Nanobody variants against a ParE-like toxin

The surface this nanobody covers on its target, a ParE-like toxin from a bacterial type II toxin-antitoxin system, consists mainly of an N-terminal strand and the helices beside it. In the starting design, CDR2 runs along the strand and CDR3 lies against the helices. Every complex described here is a computed model, and every binding outcome is a prediction drawn from it, not a measurement.

Target sequence: MRLLVTPTFARAVKKLHPRQKVELDEAVRIIAQDPGIGEAKVGDLAGVQVYKLRMANQLCLVAYRVMDADTVKLLMVGPHENFYRDLKRAES

Starting nanobody: QLQLVESGGGLVQAGGSMRLSCAASGSGIVSYSGWHRQAPGKQRELVAAILGAILIYDDSVKGRFTISRDNTKNTVYLQMNSLKVEDTAVYYCARGLYWFTPPDYWGQGTQVTVSS

A model of the two together, with the target as the first chain:
């Protein structure tokens, strides 16, 4: 499995607390093992999948695209507030 | 204590290829092996990494760079093809426990210079 990291995802990760970064590592391993686990989005975000998890007791989202059988592109991570608005801007 | 030694850097023409090596010796618990780079005036950035069976690439190097490892030599490689002037940087080998936390071990860095 190959993961691609966008500038938006990399910047979002830098804002996370150290404990959240460890929990994100676990979440990304889950996504890599089962890319279909996320909720498929529609409309402006067609082709995007979103995985929900708790990081440091906060509900957070990871957005990604399945590019092919062996490749996932990581798009964004963070709490739900403004997440979809910011994701639509990054993906437009 | 894990020690990392990079090799293979130097001067190359744009469009060319180069292979970096990172040999590890000593002891340490790690699951992440990666290459980072730092261009003048910029922050150090991930280029490529191995995390277990997962290969990780910055989107900008997709299709041009390939990370690999040889477990018998405890060595990680970065094959860089179709090099561009913007790939010019100091390349650092790194190892650690997790992808998203700062790596615990770093090499001294090797300069890669891509000329037009």
């Amino acid at each position: 499995m190959r993961l691609l990291v966008t500038p938006t995802f990399a910047r979002a990760v830098k804002k996370l607390h150290p404990r959240q970064k460890v929990e994100l590592d676990e979440a990304v391993r889950i996504i890599a093992q089962d890319p279909g686990i996320g909720e498929a989005k529609v409309g402006d975000l067609a082709g995007v999948q979103v995985y929900k998890l708790r990081m440091a007791n906060q509900l957070c989202l990871v957005a990604y695209r399945v590019m092919d059988a062996d490749t996932v592109k990581l798009l964004m991570v963070g709490p739900h507030e403004n997440f979809y608005r910011d994701l639509k801007r990054a993906e437009s | 204590q894990l020690q990392l030694v990079e090799s293979g850097g130097g001067l190359v023409q744009a469009g060319g290829s180069m292979r970096l090596s990172c040999a590890a010796s000593g002891s340490g618990i790690v699951s992440y092996s990666g290459w980072h780079r730092q261009a003048p005036g910029k922050q150090r950035e991930l280029v490529a990494a191995i995390l277990g069976a997962i290969l990780i690439y910055d989107d900008s190097v997709k299709g041009r760079f390939t990370i690999s490892r040889d477990n018998t030599k405890n060595t990680v490689y970065l094959q860089m093809n179709s090099l561009k002037v913007e790939d010019t940087a100091v390349y650092y080998c790194a190892r650690g426990l997790y992808w998203f936390t700062p790596p615990d071990y770093w090499g001294q860095g090797t300069q890669v210079t891509v000329s037009s």

Numbering is sequential along each chain. All mutations are in the binder, and each variant is built on and compared with the reference, the best design so far.

What happens with F to Y at position 100, where the CDR3 ring rests among target F9, V13, K21, L24, D25 and V28? Computed binding goes down. Tyrosine hydrogen-bonds to target K21 and D25 but leaves F9, L24 and V28, suggesting that polar bonds do not repay the lost hydrophobic packing.

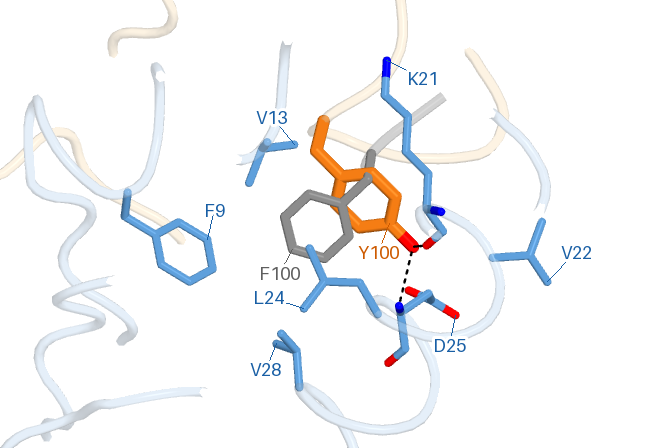
F to Y at position 100, old side chain gray and new orange, with target F9, K21 and D25 in blue. Only one of the repeated predictions is pictured each time, with dashes for its possible hydrogen bonds; the discussion ignores those that don't recur across predictions.

Can CDR2's L to F at position 51, a residue touching target R29, be combined with F to D at position 100? This variant is a far poorer predicted binder. It has no reliable modeled placement, and this pair alone cannot show which mutation is responsible.

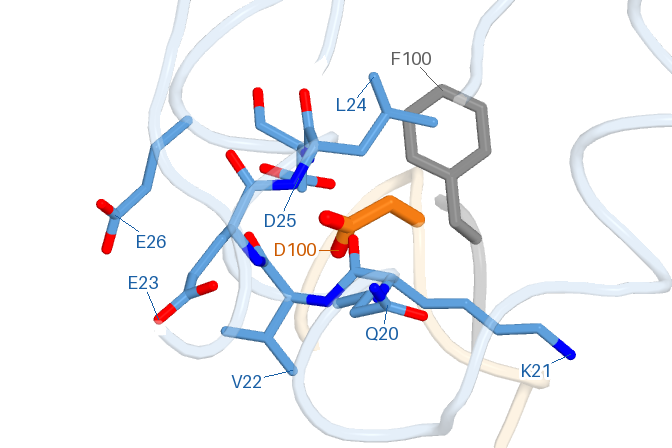
F to D at position 100, overlaid on the reference pose near target K21, L24 and D25.

What does F to D at position 100 do by itself, replacing the ring between the target helices? Computed binding again drops steeply, with no dependable pose. This mutation suffices for a large loss, probably because it removes packing and brings a negative charge near target D25.

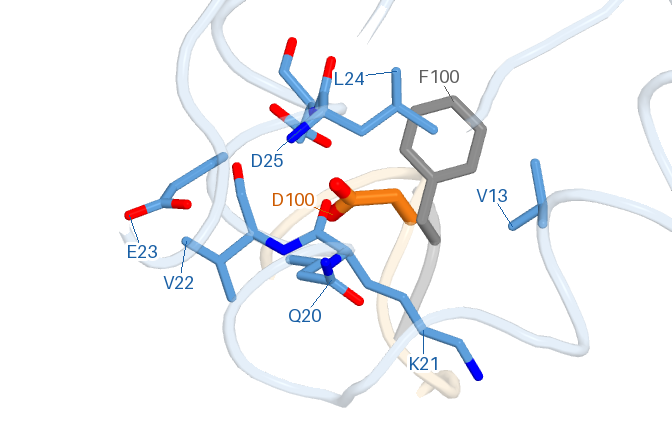
F to D at position 100, overlaid on the reference pose near target V13, L24 and D25.

How about Y to W at position 98, which lies against target V22 and D25? The result is a poorer predicted binder. Tryptophan touches target D25 and E26 but not V22, and binder I54 loses target R29. The larger ring may shift how the binder sits.

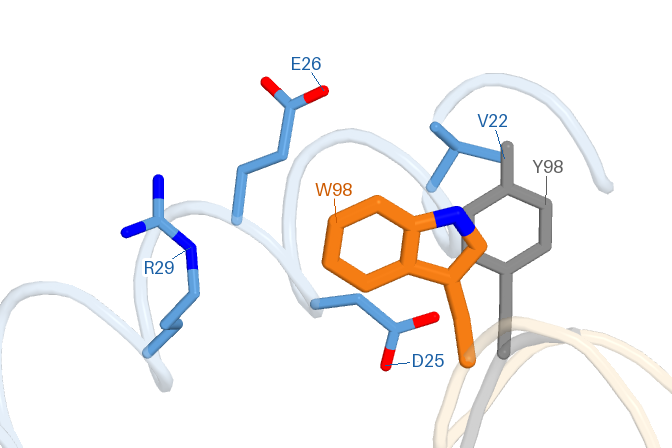
Y to W at position 98, with target V22, D25, E26 and R29.

Binder I56 touches target L3 on the strand, so what follows from I to F at position 56? Computed binding falls sharply. The complex is too uncertain to interpret, though a rigid ring may not fit beside the strand.

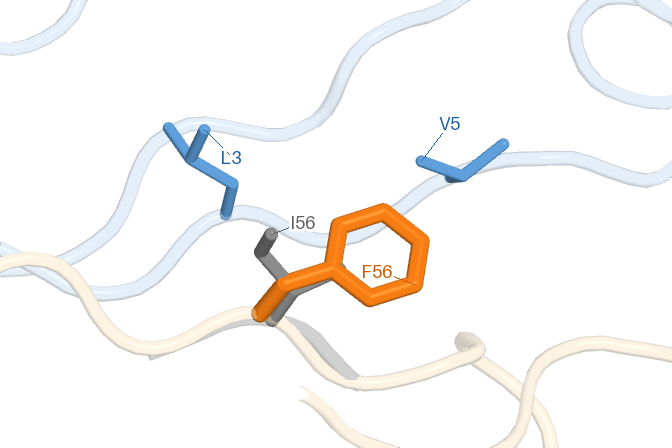
I to F at position 56, with target L3 and V5.

What about I to E at position 54, where isoleucine meets target L3, R29 and A32? It gives a far poorer predicted binder with no settled placement. Glutamate could in principle pair with the arginine, but nonpolar packing seems to matter more here.

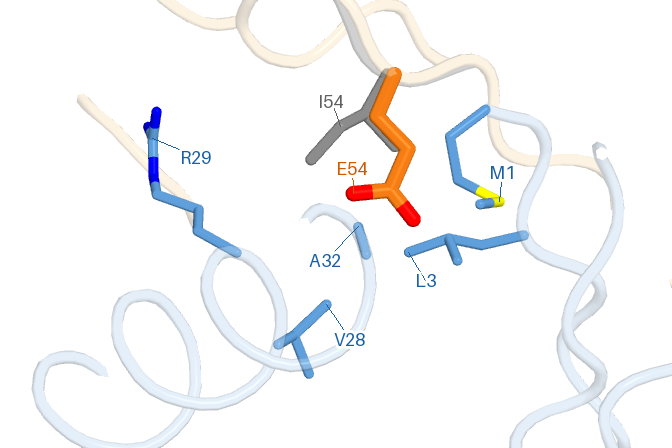
I to E at position 54, overlaid on the reference pose near target L3, R29 and A32.

Binder L51 touches target R29, while binder Y57 lies against target R2 and makes backbone hydrogen bonds with L3 and V5. How does L to F at position 51 fare with Y to R at position 57? Computed binding goes far down, leaving the pose uncertain. Repulsion from target R2 is plausible, but neither mutation is tested alone.

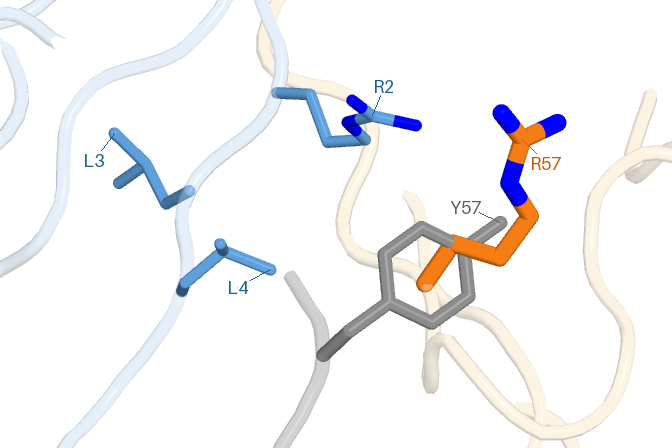
Y to R at position 57, with target R2, L3 and L4.

What if S to I at position 31, a CDR1 residue grazing target R29, accompanies F to Y at position 100 between the helices? The pair makes a far poorer predicted binder. Isoleucine still only grazes the arginine, tyrosine touches target F9, V13 and L24, and target V22 exchanges binder Y98 for T101. The loss exceeds that from tyrosine alone, implicating position 31, although its contacts do not explain why.

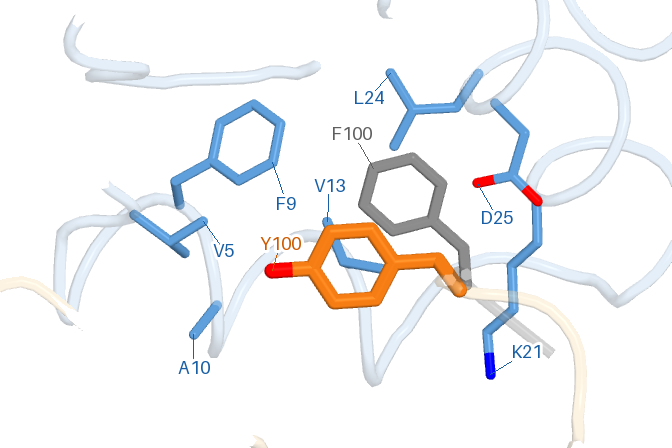
F to Y at position 100, with target F9, V13, L24 and D25.

How does the patch of target L3, R29 and A32 respond to I to F at position 54? Computed binding drops a long way, and no trustworthy pose emerges. Both side chains are hydrophobic, so size or shape probably matters too.

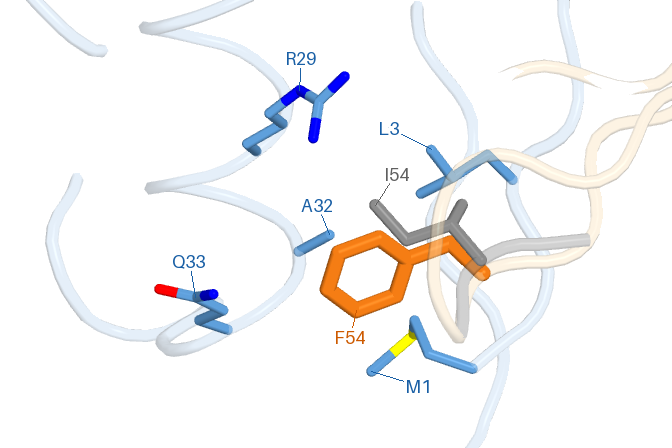
I to F at position 54, with target L3, R29 and A32.

What comes of L to D at position 55, whose backbone hydrogen-bonds to that of target M1 and L3? Computed binding goes up, and this variant becomes the reference. The same bonds persist, so the contacts do not explain the gain. A polar side chain may suit this spot better than leucine, perhaps because it faces solvent near target R2.

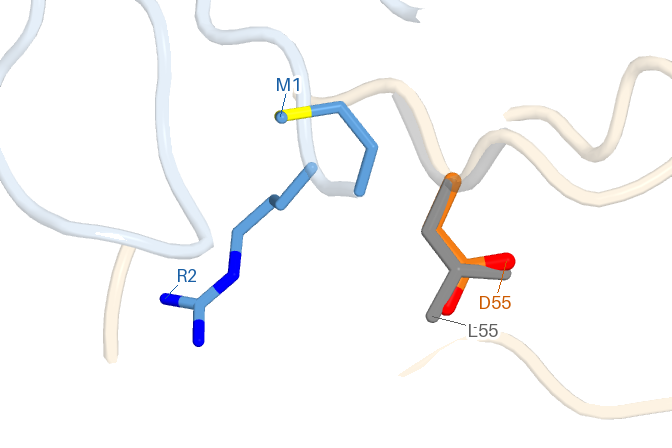
L to D at position 55, with target M1 and R2.

Binder D55 pairs with the strand, while binder W99 contacts target L3, V5, V28 and L74 and hydrogen-bonds through its backbone to D25. What do D to Q at position 55 and W to F at position 99 do together? They yield a better predicted binder, and both are carried forward. Glutamine keeps the strand bonds, and binder A53 adds a backbone bond with target M1. Phenylalanine keeps the bond to target D25 and packs against it in place of tryptophan's partners. Longer strand pairing may help, but neither mutation can be credited separately.

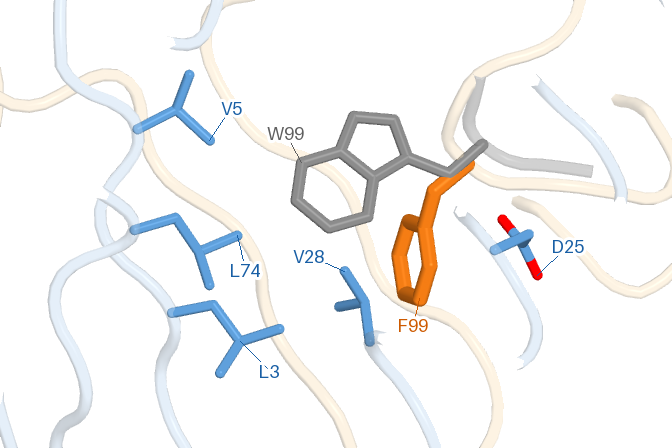
W to F at position 99, with target L3, V5, D25, V28 and L74.

In this reference, binder F100 touches target F9, V13, L24, D25 and V28, with a backbone bond to D25. What does F to N at position 100 bring? Computed binding goes down steeply, with no credible placement. A small amide presumably cannot replace a ring among these nonpolar residues.

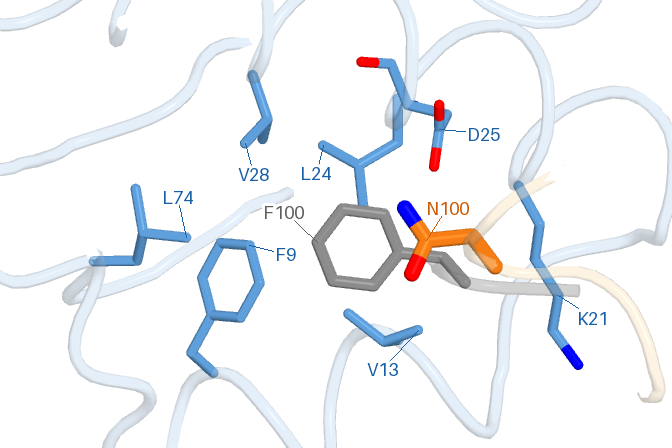
F to N at position 100, overlaid on the reference pose near target F9, L24 and V28.

And I to R at position 54, beside target L3, R29 and A32, together with F to L at position 100 in the helical pocket? This is a far poorer predicted binder, and its pose is unresolved. Arginine may repel target R29, or leucine may underfill the pocket, but their effects cannot be separated.

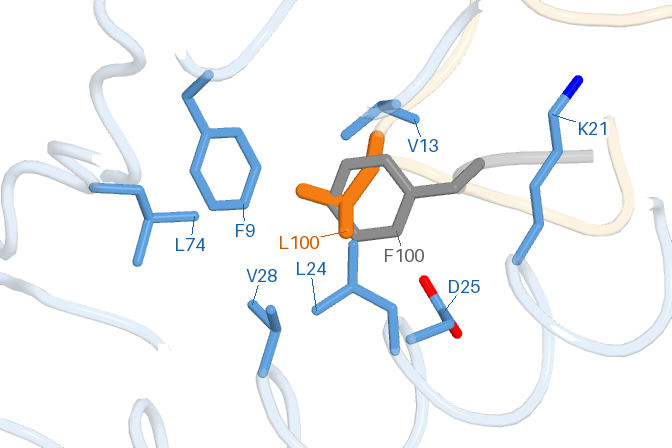
F to L at position 100, with target F9, V13, L24 and V28.

How does F to Y at position 100, in that same pocket, behave with binder F99 next door? Computed binding falls greatly. Tyrosine keeps the packing partners, but the backbone bond to target D25 disappears and binder T101 loses target K21. Accommodating the hydroxyl may displace the loop.

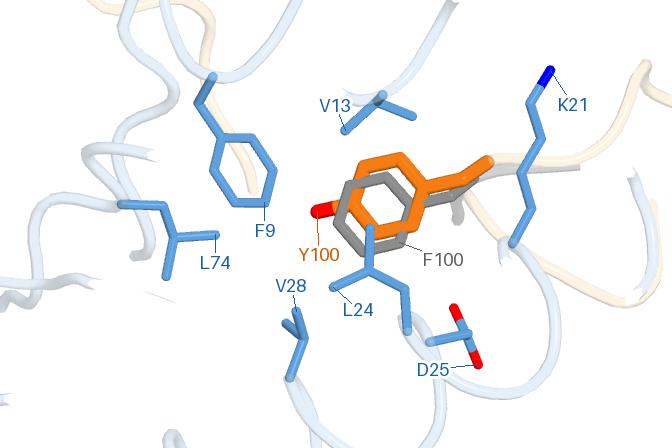
F to Y at position 100, with target F9, K21, D25 and V28.

Binder F99 meets target D25 through packing and a backbone bond, so what of F to H at position 99? The variant is a far poorer predicted binder. Histidine keeps both interactions and adds a hydrogen bond to that aspartate, so the contacts leave the loss unexplained. Removing water from a more polar ring may cost more than the bond returns.

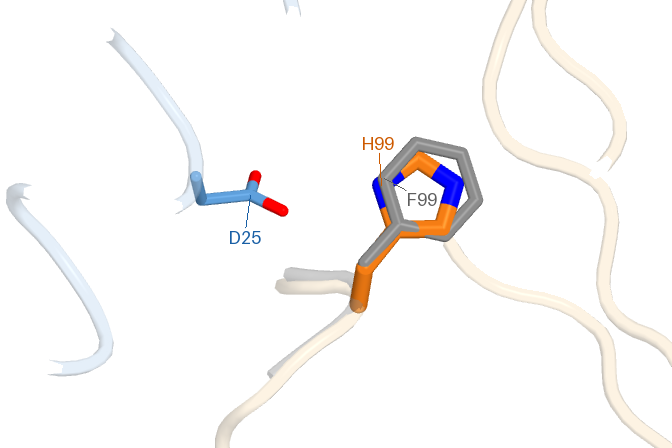
F to H at position 99, with target D25.

What is the effect of I to M at position 56, where isoleucine touches target L3? Computed binding rises, and methionine joins the reference. It reaches target V5 as well as L3, while binder F100 gains contact with target K21. A flexible, unbranched chain probably fits where phenylalanine's rigid ring does not.

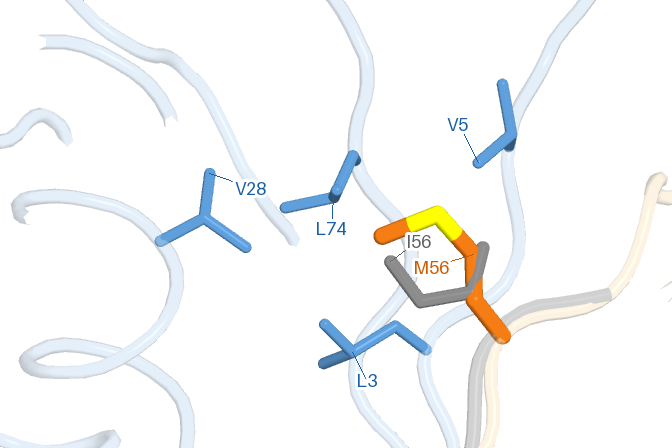
I to M at position 56, with target L3, V5, V28 and L74.

With these mutations in place, how does I to F at position 54 fare against target L3, R29 and A32? Computed binding goes down. The ring keeps target R29 and A32 and trades L3 for M1 and Q33, while binder A53 loses its backbone bond to target M1. Its bulk may loosen the end of the paired strand.

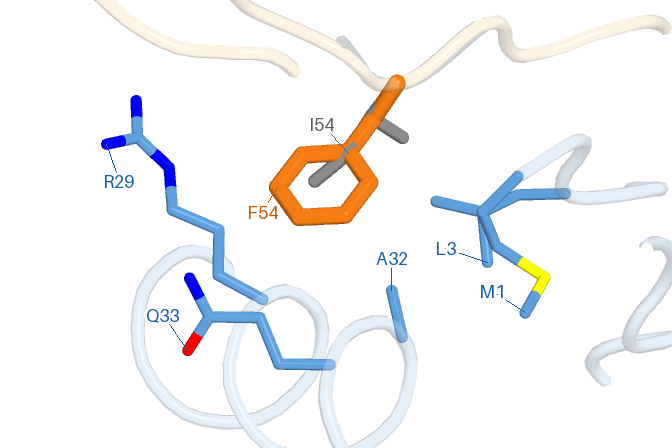
I to F at position 54, with target M1, R29, A32 and Q33.

The best design overall carries L to Q at position 55, I to M at position 56 and W to F at position 99. It is a far better predicted binder than the start, with a confidently modeled interface.

Final nanobody: QLQLVESGGGLVQAGGSMRLSCAASGSGIVSYSGWHRQAPGKQRELVAAILGAIQMYDDSVKGRFTISRDNTKNTVYLQMNSLKVEDTAVYYCARGLYFFTPPDYWGQGTQVTVSS

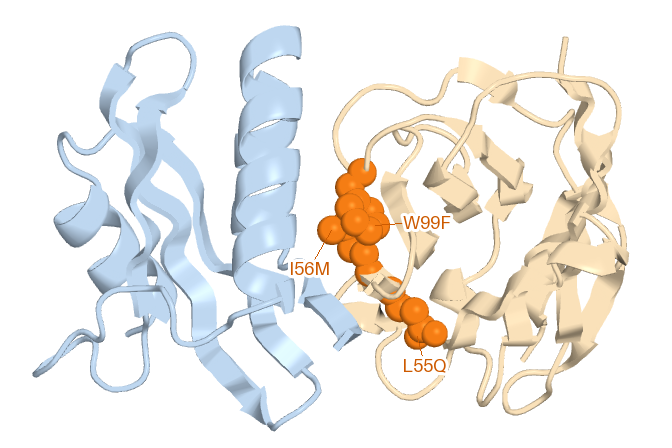
The final complex, target pale blue and binder pale orange, with side chains that differ from the start as orange spheres.

What, then, does this target want? The predictions favor backbone pairing between binder positions 53, 55, 57 and 59 and target M1, L3 and V5. Along that stretch they prefer compact, hydrophobic isoleucine at 54, a polar residue at 55 and flexible methionine at 56. In CDR3 they favor tyrosine over tryptophan at 98, phenylalanine over histidine at 99, and especially phenylalanine at 100, seated among target F9, V13, L24 and V28. They argue against phenylalanine at 54 or 56, glutamate at 54, and polar replacements at 99 or 100, even those that add a hydrogen bond.